# Mutating a minibinder against a bacterial virion structural protein

The target is a virion structural protein from bacteria, possibly a single domain of it.

Target sequence: MGSANIQAKIKKGLAKAINKTGSTNSELVYLVQETNTGGNTPIDPPVISTNDVLLVNAIFKNYDQSLIGGNIQAGDRQLVCDNTVVIKVGDTIKQGTTNYIVIDLGQAAPTSDVLVYMPQVRVQ

Starting binder sequence: SRLYDRLIDDLEDVLFFVIDNPGPDSKLILEIALLGVVEEVLEEYGGLDPRAVARLVIAALRELLDRYAGDPAYRDAVRRRRRDVDEIERAAQ

In silico complex, binder last:
Amino acid sequence: MGSANIQAKIKKGLAKAINKTGSTNSELVYLVQETNTGGNTPIDPPVISTNDVLLVNAIFKNYDQSLIGGNIQAGDRQLVCDNTVVIKVGDTIKQGTTNYIVIDLGQAAPTSDVLVYMPQVRVQ
Amino acid sequence: SRLYDRLIDDLEDVLFFVIDNPGPDSKLILEIALLGVVEEVLEEYGGLDPRAVARLVIAALRELLDRYAGDPAYRDAVRRRRRDVDEIERAAQ
């Protein structure tokens, strides 16, 4: 069994699910990445820029109301997306004009490879 | 048939990925992967009815679950995944 074969099926399945919802440019989901091109010597100031990286094959789902409590607050959403972009706690996710912060990564792969990201995100 | 045998091989990989990686999102992962299997078949075999392919995929997955239902090591996992398959099929109505 190859993890690449399972990854391919997950990517196709997510793509199909997104096509069923009729996604538009305003519904595309991005990861906001910061890049520092300065600070190469002790006297250089950091130069911070941001770049929006498209999360291909990404959909949101809401948590079941029965799960709300503890670390999951009302209004938290789960993002489901493939593994083409690495997602970390504290990352900013953007859809349209709405920004979310990644609160928790949820279940990643229990093996050595992350096959699907299912992070818990919260409106900022 | 060659298609059915391929489905059994692919679905065994999917099934054991889900069984080996249990969690609250197991049903969602299974559903997404099954959509991927159906889409692969439709892309390779033009002109097939998508609903017929989905039924064939479900049938093949149920055969696999039956194969492992008697193994004590997998009995609970098979029972959980059978509920998932039933719910997935019902939601597709």

Every structure and binding outcome here was computed, with no experimental measurement behind it.

## D10F/I29Y/E40N

In the starting binder, which served as the first template, D10 and E40 formed salt bridges with target K9. E40 also touched target K12, and I29 rested on target M118. Following these mutations, predicted binding was far worse, and no reliable complex emerged. Removing acids beside a lysine was a plausible cause, but the bulky tyrosine could also have contributed.

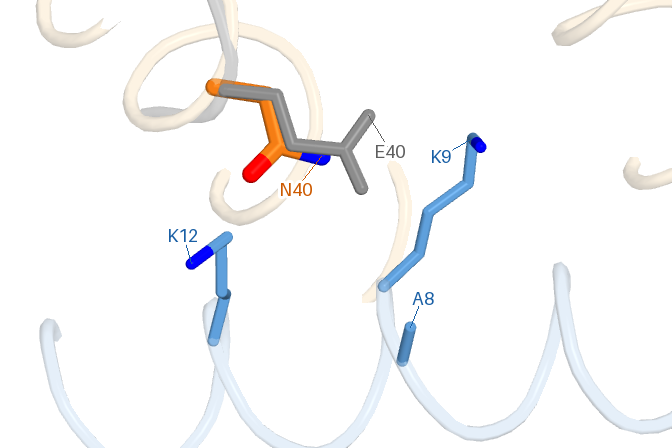
E40N, laid onto the earlier pose, near target A8, K9 and K12, with the old side chain gray, the new one orange and target residues blue. These views use one predicted model apiece and draw its polar contacts as dashes; some don't hold up in repeat predictions, and the text doesn't count them.

## F17P/P22L/L35F

Binder F17, in helix 1, lay against target I6 and L115. P22 grazed target Q107, and L35 grazed target G13 and A17. The mutations left an about equally good binder in the prediction. P17 only brushed target G2, F35 brushed G13, and L22 had no lasting contact. The D10 salt bridge and binder D25's hydrogen bond to target Q78 disappeared, while I29 moved from target M118 to A108. The contacts did not explain why these losses were tolerated. The template stayed.

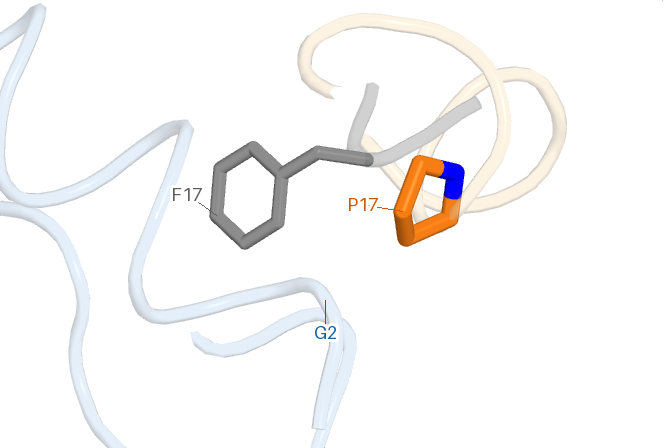
F17P near target G2, with the old binder laid onto the new pose.

## D10Y/V37I/E43D

Binder D10 and V37 both contacted target K9, and E43 paired with target K12. With these mutations introduced, the computed verdict was severe impairment, without a dependable pose. Tyrosine removed a charge, isoleucine added bulk and aspartate shortened an acid's reach, any of which might have disturbed the fit around the lysines.

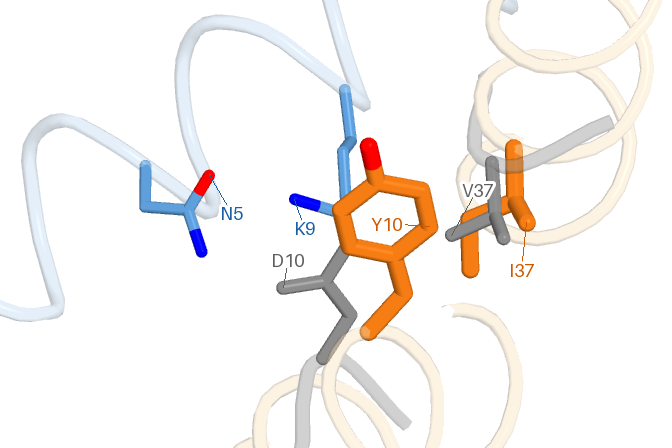
D10Y and V37I with target N5 and K9.

## F16Q

Binder F16 sat in helix 1 without steady contact with the target. For F16Q, the predicted verdict was neutral. Glutamine made no contact either, which probably explained the tolerance, although binder E39 newly touched target K12. The mutation was not kept at this point.

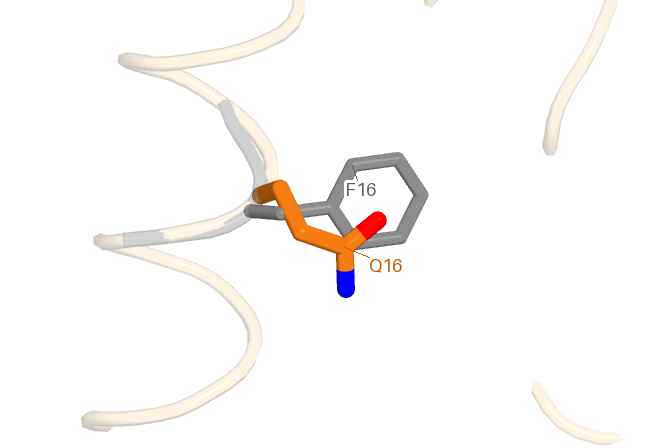
F16Q, with no target residue close enough to draw.

## R83A

Binder R83 lay in helix 4, off the interface. Following R83A, the target was predicted to be bound about as well as by the template. Alanine also stayed clear of the target, suggesting that this arginine mattered little. The template was unchanged.

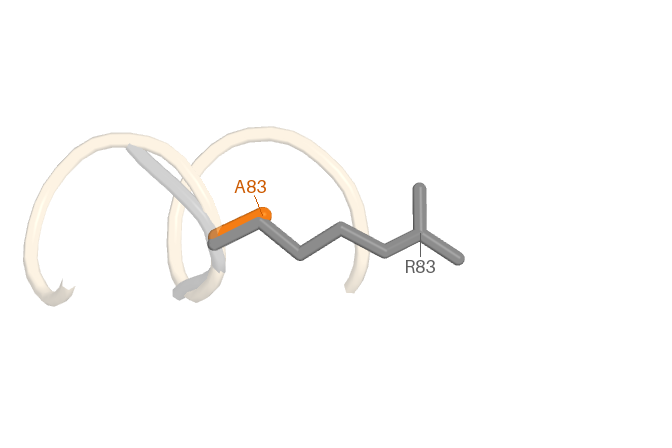
R83A, with no target residue within drawing range.

## E40K

Binder E40, in helix 2, lay against target K9 and K12 and formed a salt bridge with K9. E40K left a weaker predicted binder that could not be placed reliably. The likely reason was that an attraction had been replaced by a positive charge facing the target's lysines.

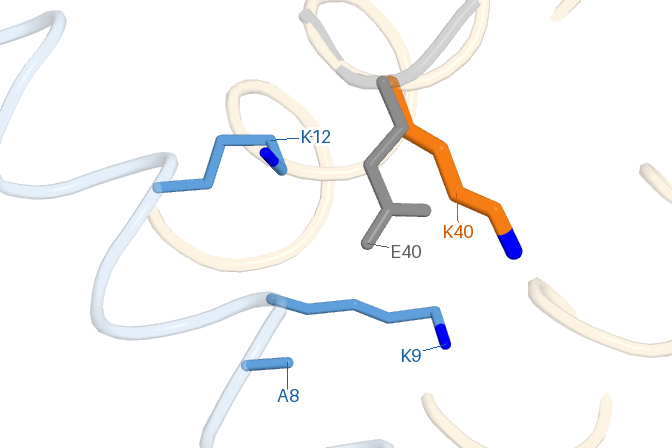
E40K beside target A8, K9 and K12.

## V14Y/I32N/A33W

Binder V14 contacted target K9, A33 grazed it, and I32 nestled against target I10, G13 and L14. With this set introduced, the modelled verdict was a large impairment, and no credible pose remained. Asparagine would suit that nonpolar patch poorly, and the aromatic rings may have crowded the target helix, but these effects could not be separated.

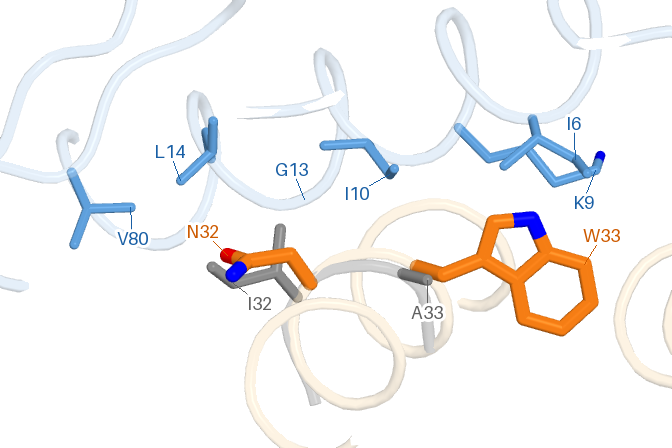
I32N and A33W among target I6, K9, I10, G13, L14 and V80.

## F16Q/L64F/Y68F

None of binder F16, in helix 1, or L64 and Y68, in helix 3, touched the target steadily. For this combination, the predicted verdict was favorable, and it became the template. The new residues also stayed off the target, but binder D13 gained a hydrogen bond to target N5 and contact with I6, while E39 reached target K12.

F16Q alone had been neutral, pointing to the helix 3 mutations or the combination. Altered packing within the binder may have adjusted how its helices met the target.

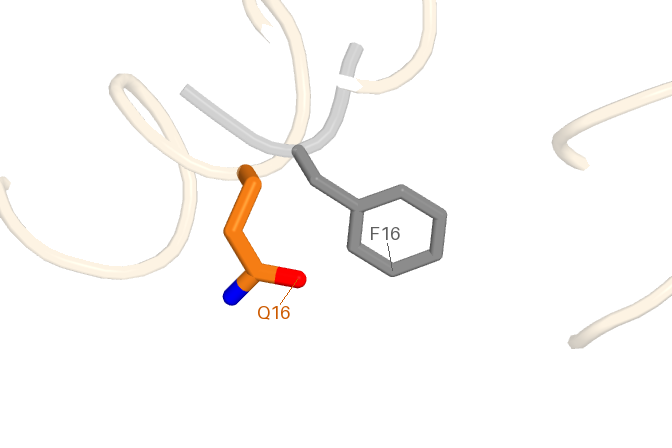
F16Q, with no target residue near enough to show.

## D10N/G36P/E43Q

Binder D10 and E43 formed salt bridges with target K9 and K12, respectively, while G36 skimmed target K9, K12 and G13. Following these mutations, computed binding was far worse than the template's, with no trustworthy pose. The amides kept roughly the acids' shapes without their charge, and proline could have distorted helix 2 where it passed close to the target.

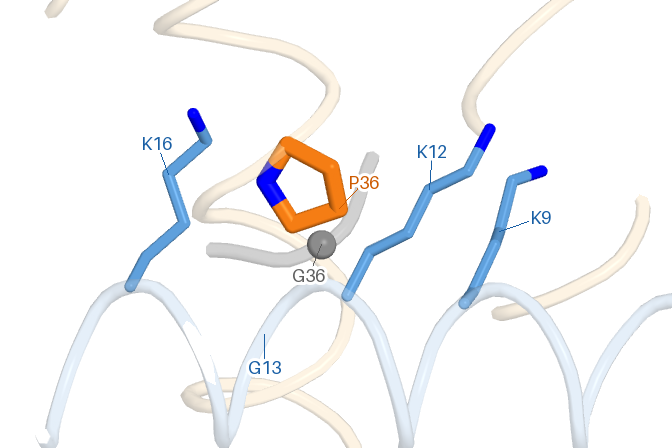
G36P facing target K9, K12, G13 and K16.

## D20N/E39G/E43Y

Binder D20 was a loop residue with no stable target contact. E39 paired with target K16 and touched K12, and E43 paired with K12. The mutations left a much weaker predicted binder with no settled position. Losing these lysine partners seemed the likeliest cause, though glycine might also have loosened helix 2.

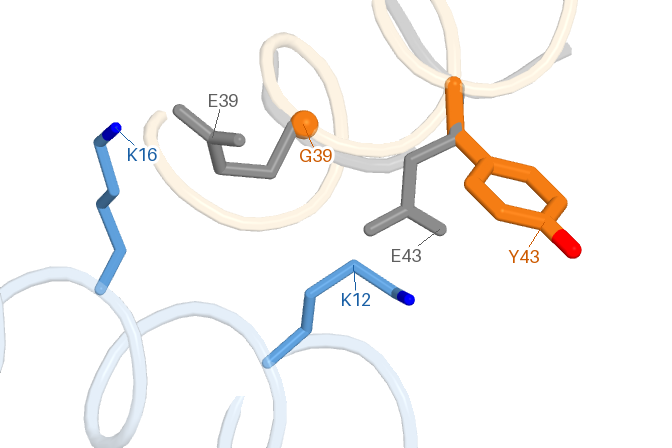
E39G and E43Y, laid onto the earlier pose, with target K12 and K16.

## D10Q/V14Y/D25V

Binder D10 paired with target K9, and V14 now just brushed target I6. D25 hydrogen-bonded to target Q78, made a backbone hydrogen bond with Q107, and lay against Q107 and M118. With the mutations in place, the predicted verdict was heavy impairment, and the pose was uncertain. Valine has no side-chain hydrogen bonding to offer, but the lost charge at 10 and added bulk at 14 were also suspects.

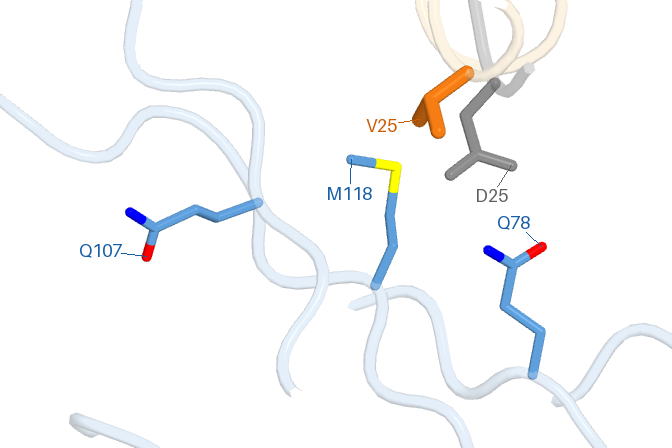
D25V near target Q78, Q107 and M118.

## V14K/A33K/E40R

Binder V14 and A33 lightly touched target I6 and K9, respectively, and E40 held its salt bridge with K9. For this mutant, the computed verdict was strongly unfavorable, with no convincing complex. Every replacement brought positive charge toward a lysine-rich helix, so repulsion was a reasonable inference, consistent with E40K.

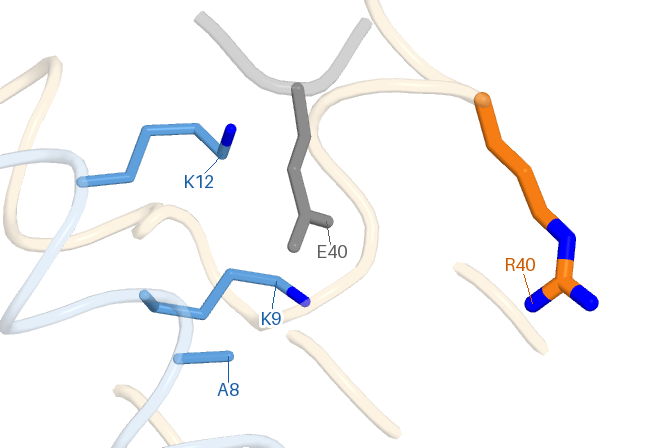
E40R, laid onto the earlier pose, beside target A8, K9 and K12.

## D10L/I32T/V37P

Binder D10 and V37 contacted target K9, and I32 covered target I10, G13 and L14. Following these mutations, predicted binding fell far below the template's, and the binder could not be docked with confidence. Leucine could not form D10's salt bridge, threonine offered less nonpolar surface, and proline may have disrupted helix 2.

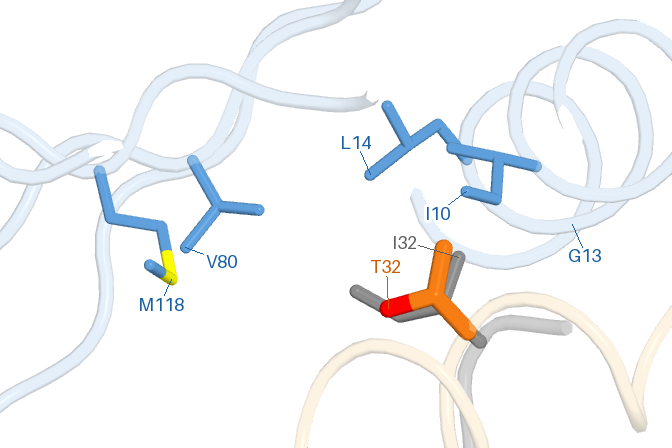
I32T with target I10, G13, L14, V80 and M118.

## R67E

Binder R67, in helix 3, had no lasting target contact. R67E left a weaker binder in the prediction. Glutamate did not reach the target either, so the contacts offered no explanation. An effect on the binder's own fold was possible.

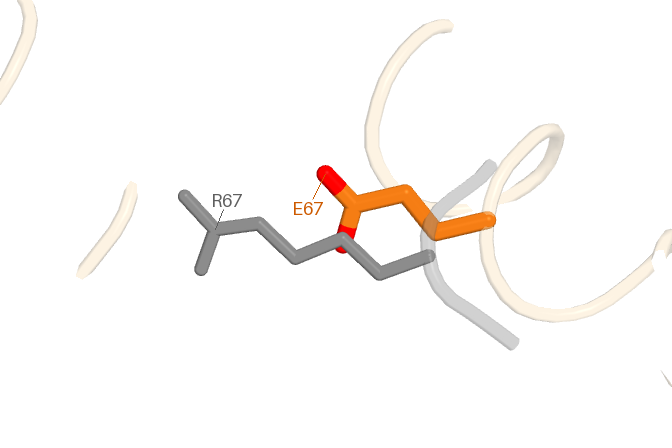
R67E, with no target residue close enough to appear.

## E40A

Binder E40 still touched target K9 and K12, pairing with K9. With alanine introduced, the modelled verdict was impairment. A40 retained contact with K12 but lost K9 and the salt bridge. Since alanine adds no positive charge, the result suggested that glutamate contributed something itself, and that repulsion need not have been the whole story for E40K.

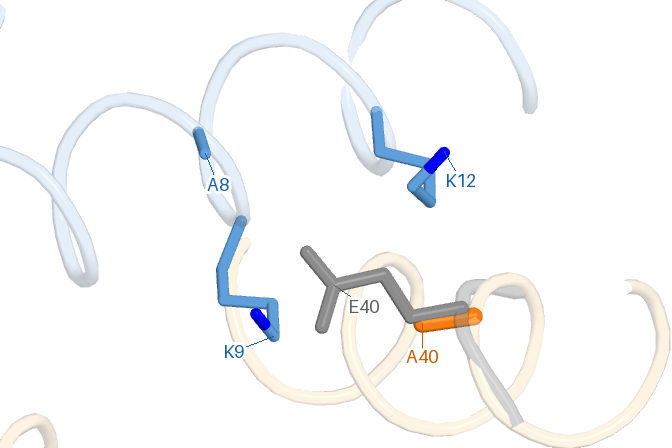
E40A next to target A8, K9 and K12.

## L28T/A33M/L65F

In helix 2, binder L28 rested on target K61 and M118, and A33 only grazed target K9. L65, in helix 3, was off the interface. For these mutations, the predicted verdict was favorable, and the mutant became the template.

T28 kept leucine's partners, while M33 reached target I6 and I10, and F65 made no target contact. Binder V14 regained target K9, whereas D13 lost N5 and I6, and E39 lost K12. Flexible, nonpolar methionine plausibly filled space beside the isoleucines, although no mutant tested it alone.

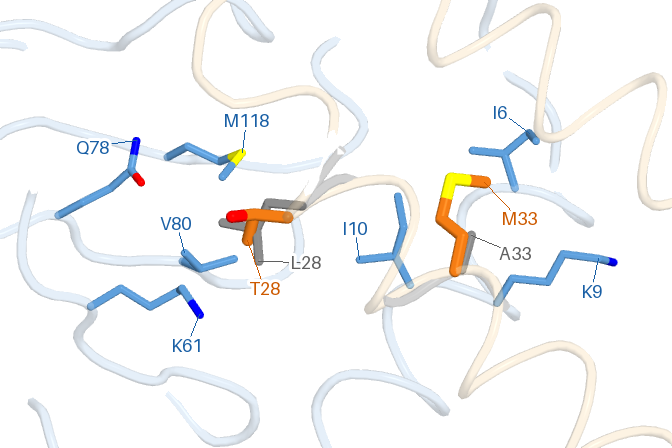
L28T and A33M with target I6, K9, I10, K61, Q78, V80 and M118.

## N21R

Binder N21, in the loop between helices 1 and 2, made a backbone hydrogen bond with target Q107. Following N21R, the target was predicted to be bound better, and the mutation joined the template. That hydrogen bond was lost, and arginine only brushed target Q107, A108 and V116. However, binder F17 gained contact with target I10, and M33 with K9. The benefit may therefore have come from a small repositioning that improved packing elsewhere.

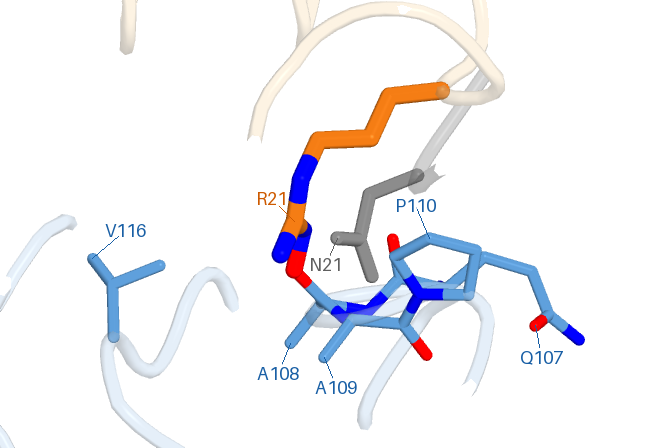
N21R alongside target Q107, A108, A109, P110 and V116.

## S1D/V14T/F17D

Binder S1 was off the interface, V14 touched target K9, and F17 sat among target I6, I10, L115 and V116. The mutations left a far weaker predicted binder with no reliable pose. Because the earlier F17P mutant had been tolerated, losing the ring was not an obvious explanation by itself. Placing a charge in this hydrophobic patch may have been costlier, though the other mutations could have contributed.

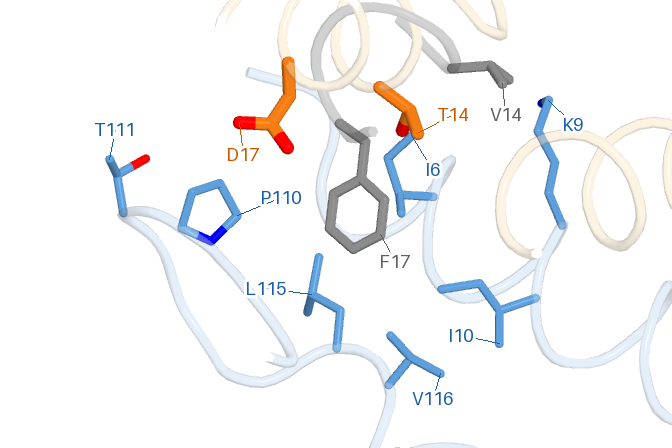
F17D and V14T, laid onto the earlier pose, with target I6, K9, I10, P110, T111, L115 and V116.

## D10Y/E40V/E43D

Binder D10 and E40 paired with target K9, and E43 with target K12. With these mutations introduced, the computed verdict was severe impairment, and no dependable complex formed. K9 was deprived of its acidic partners and K12's was shortened, which probably undermined the charge pairing along the helix.

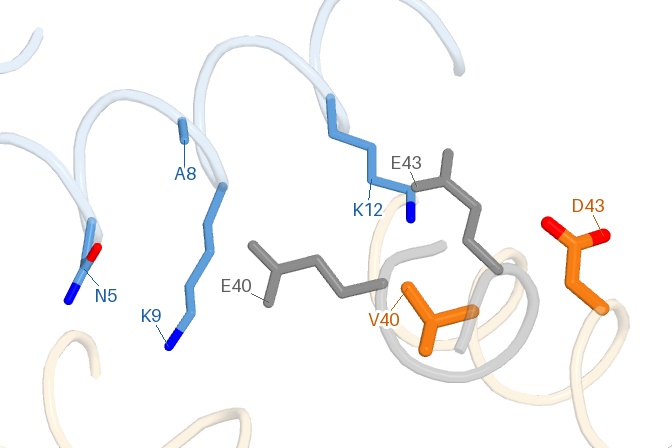
E40V and E43D near target N5, A8, K9 and K12.

## The final design and what the target favors

The best design carried F16Q/N21R/L28T/A33M/L64F/L65F/Y68F. It was predicted to bind far better than the starting binder, with a confidently modelled interface.

Final binder sequence: SRLYDRLIDDLEDVLQFVIDRPGPDSKTILEIMLLGVVEEVLEEYGGLDPRAVARLVIAALREFFDRFAGDPAYRDAVRRRRRDVDEIERAAQ

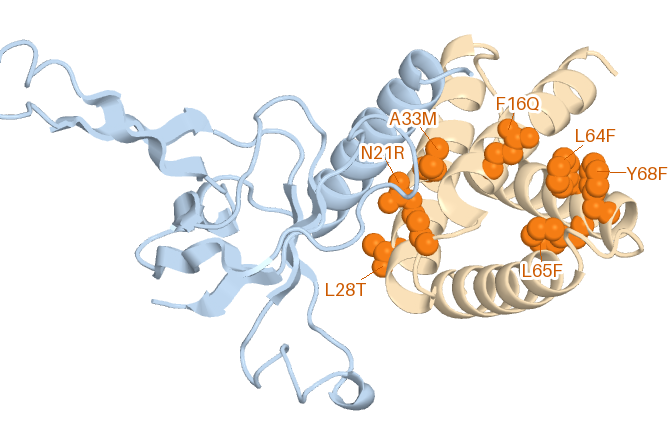
The whole final complex, with the target pale blue, the binder pale orange and side chains that differ from the start as orange spheres.

The predictions favored acidic side chains facing the target's helical lysines: binder D10 and E40 at K9, E43 at K12, and E39 at K16. The evidence was clearest for E40, where both single replacements hurt. The others were changed only in combinations, and one mutant tolerated losing the D10 salt bridge.

Beside those acids, the models favored nonpolar residues. Binder F17, I32 and M33 together covered target I6, I10, G13 and L14, with V14 and V37 against K9. On the neighboring strands and loop, binder F17 reached target L115 and V116, I29 met V116 and M118, T28 met K61 and M118, and D25 hydrogen-bonded to Q78. Arginine at binder position 21 helped, and phenylalanines in helix 3 accompanied predicted gains without touching the target.

The predictions argued against removing the acids or putting positive charge opposite the lysines, and against R67E despite its lack of target contact. Mutants with polar residues at binder position 32, aspartate at 17, large aromatics at 14 or 33, or proline at 36 or 37 also fared badly, although each carried other mutations that could have shared the blame.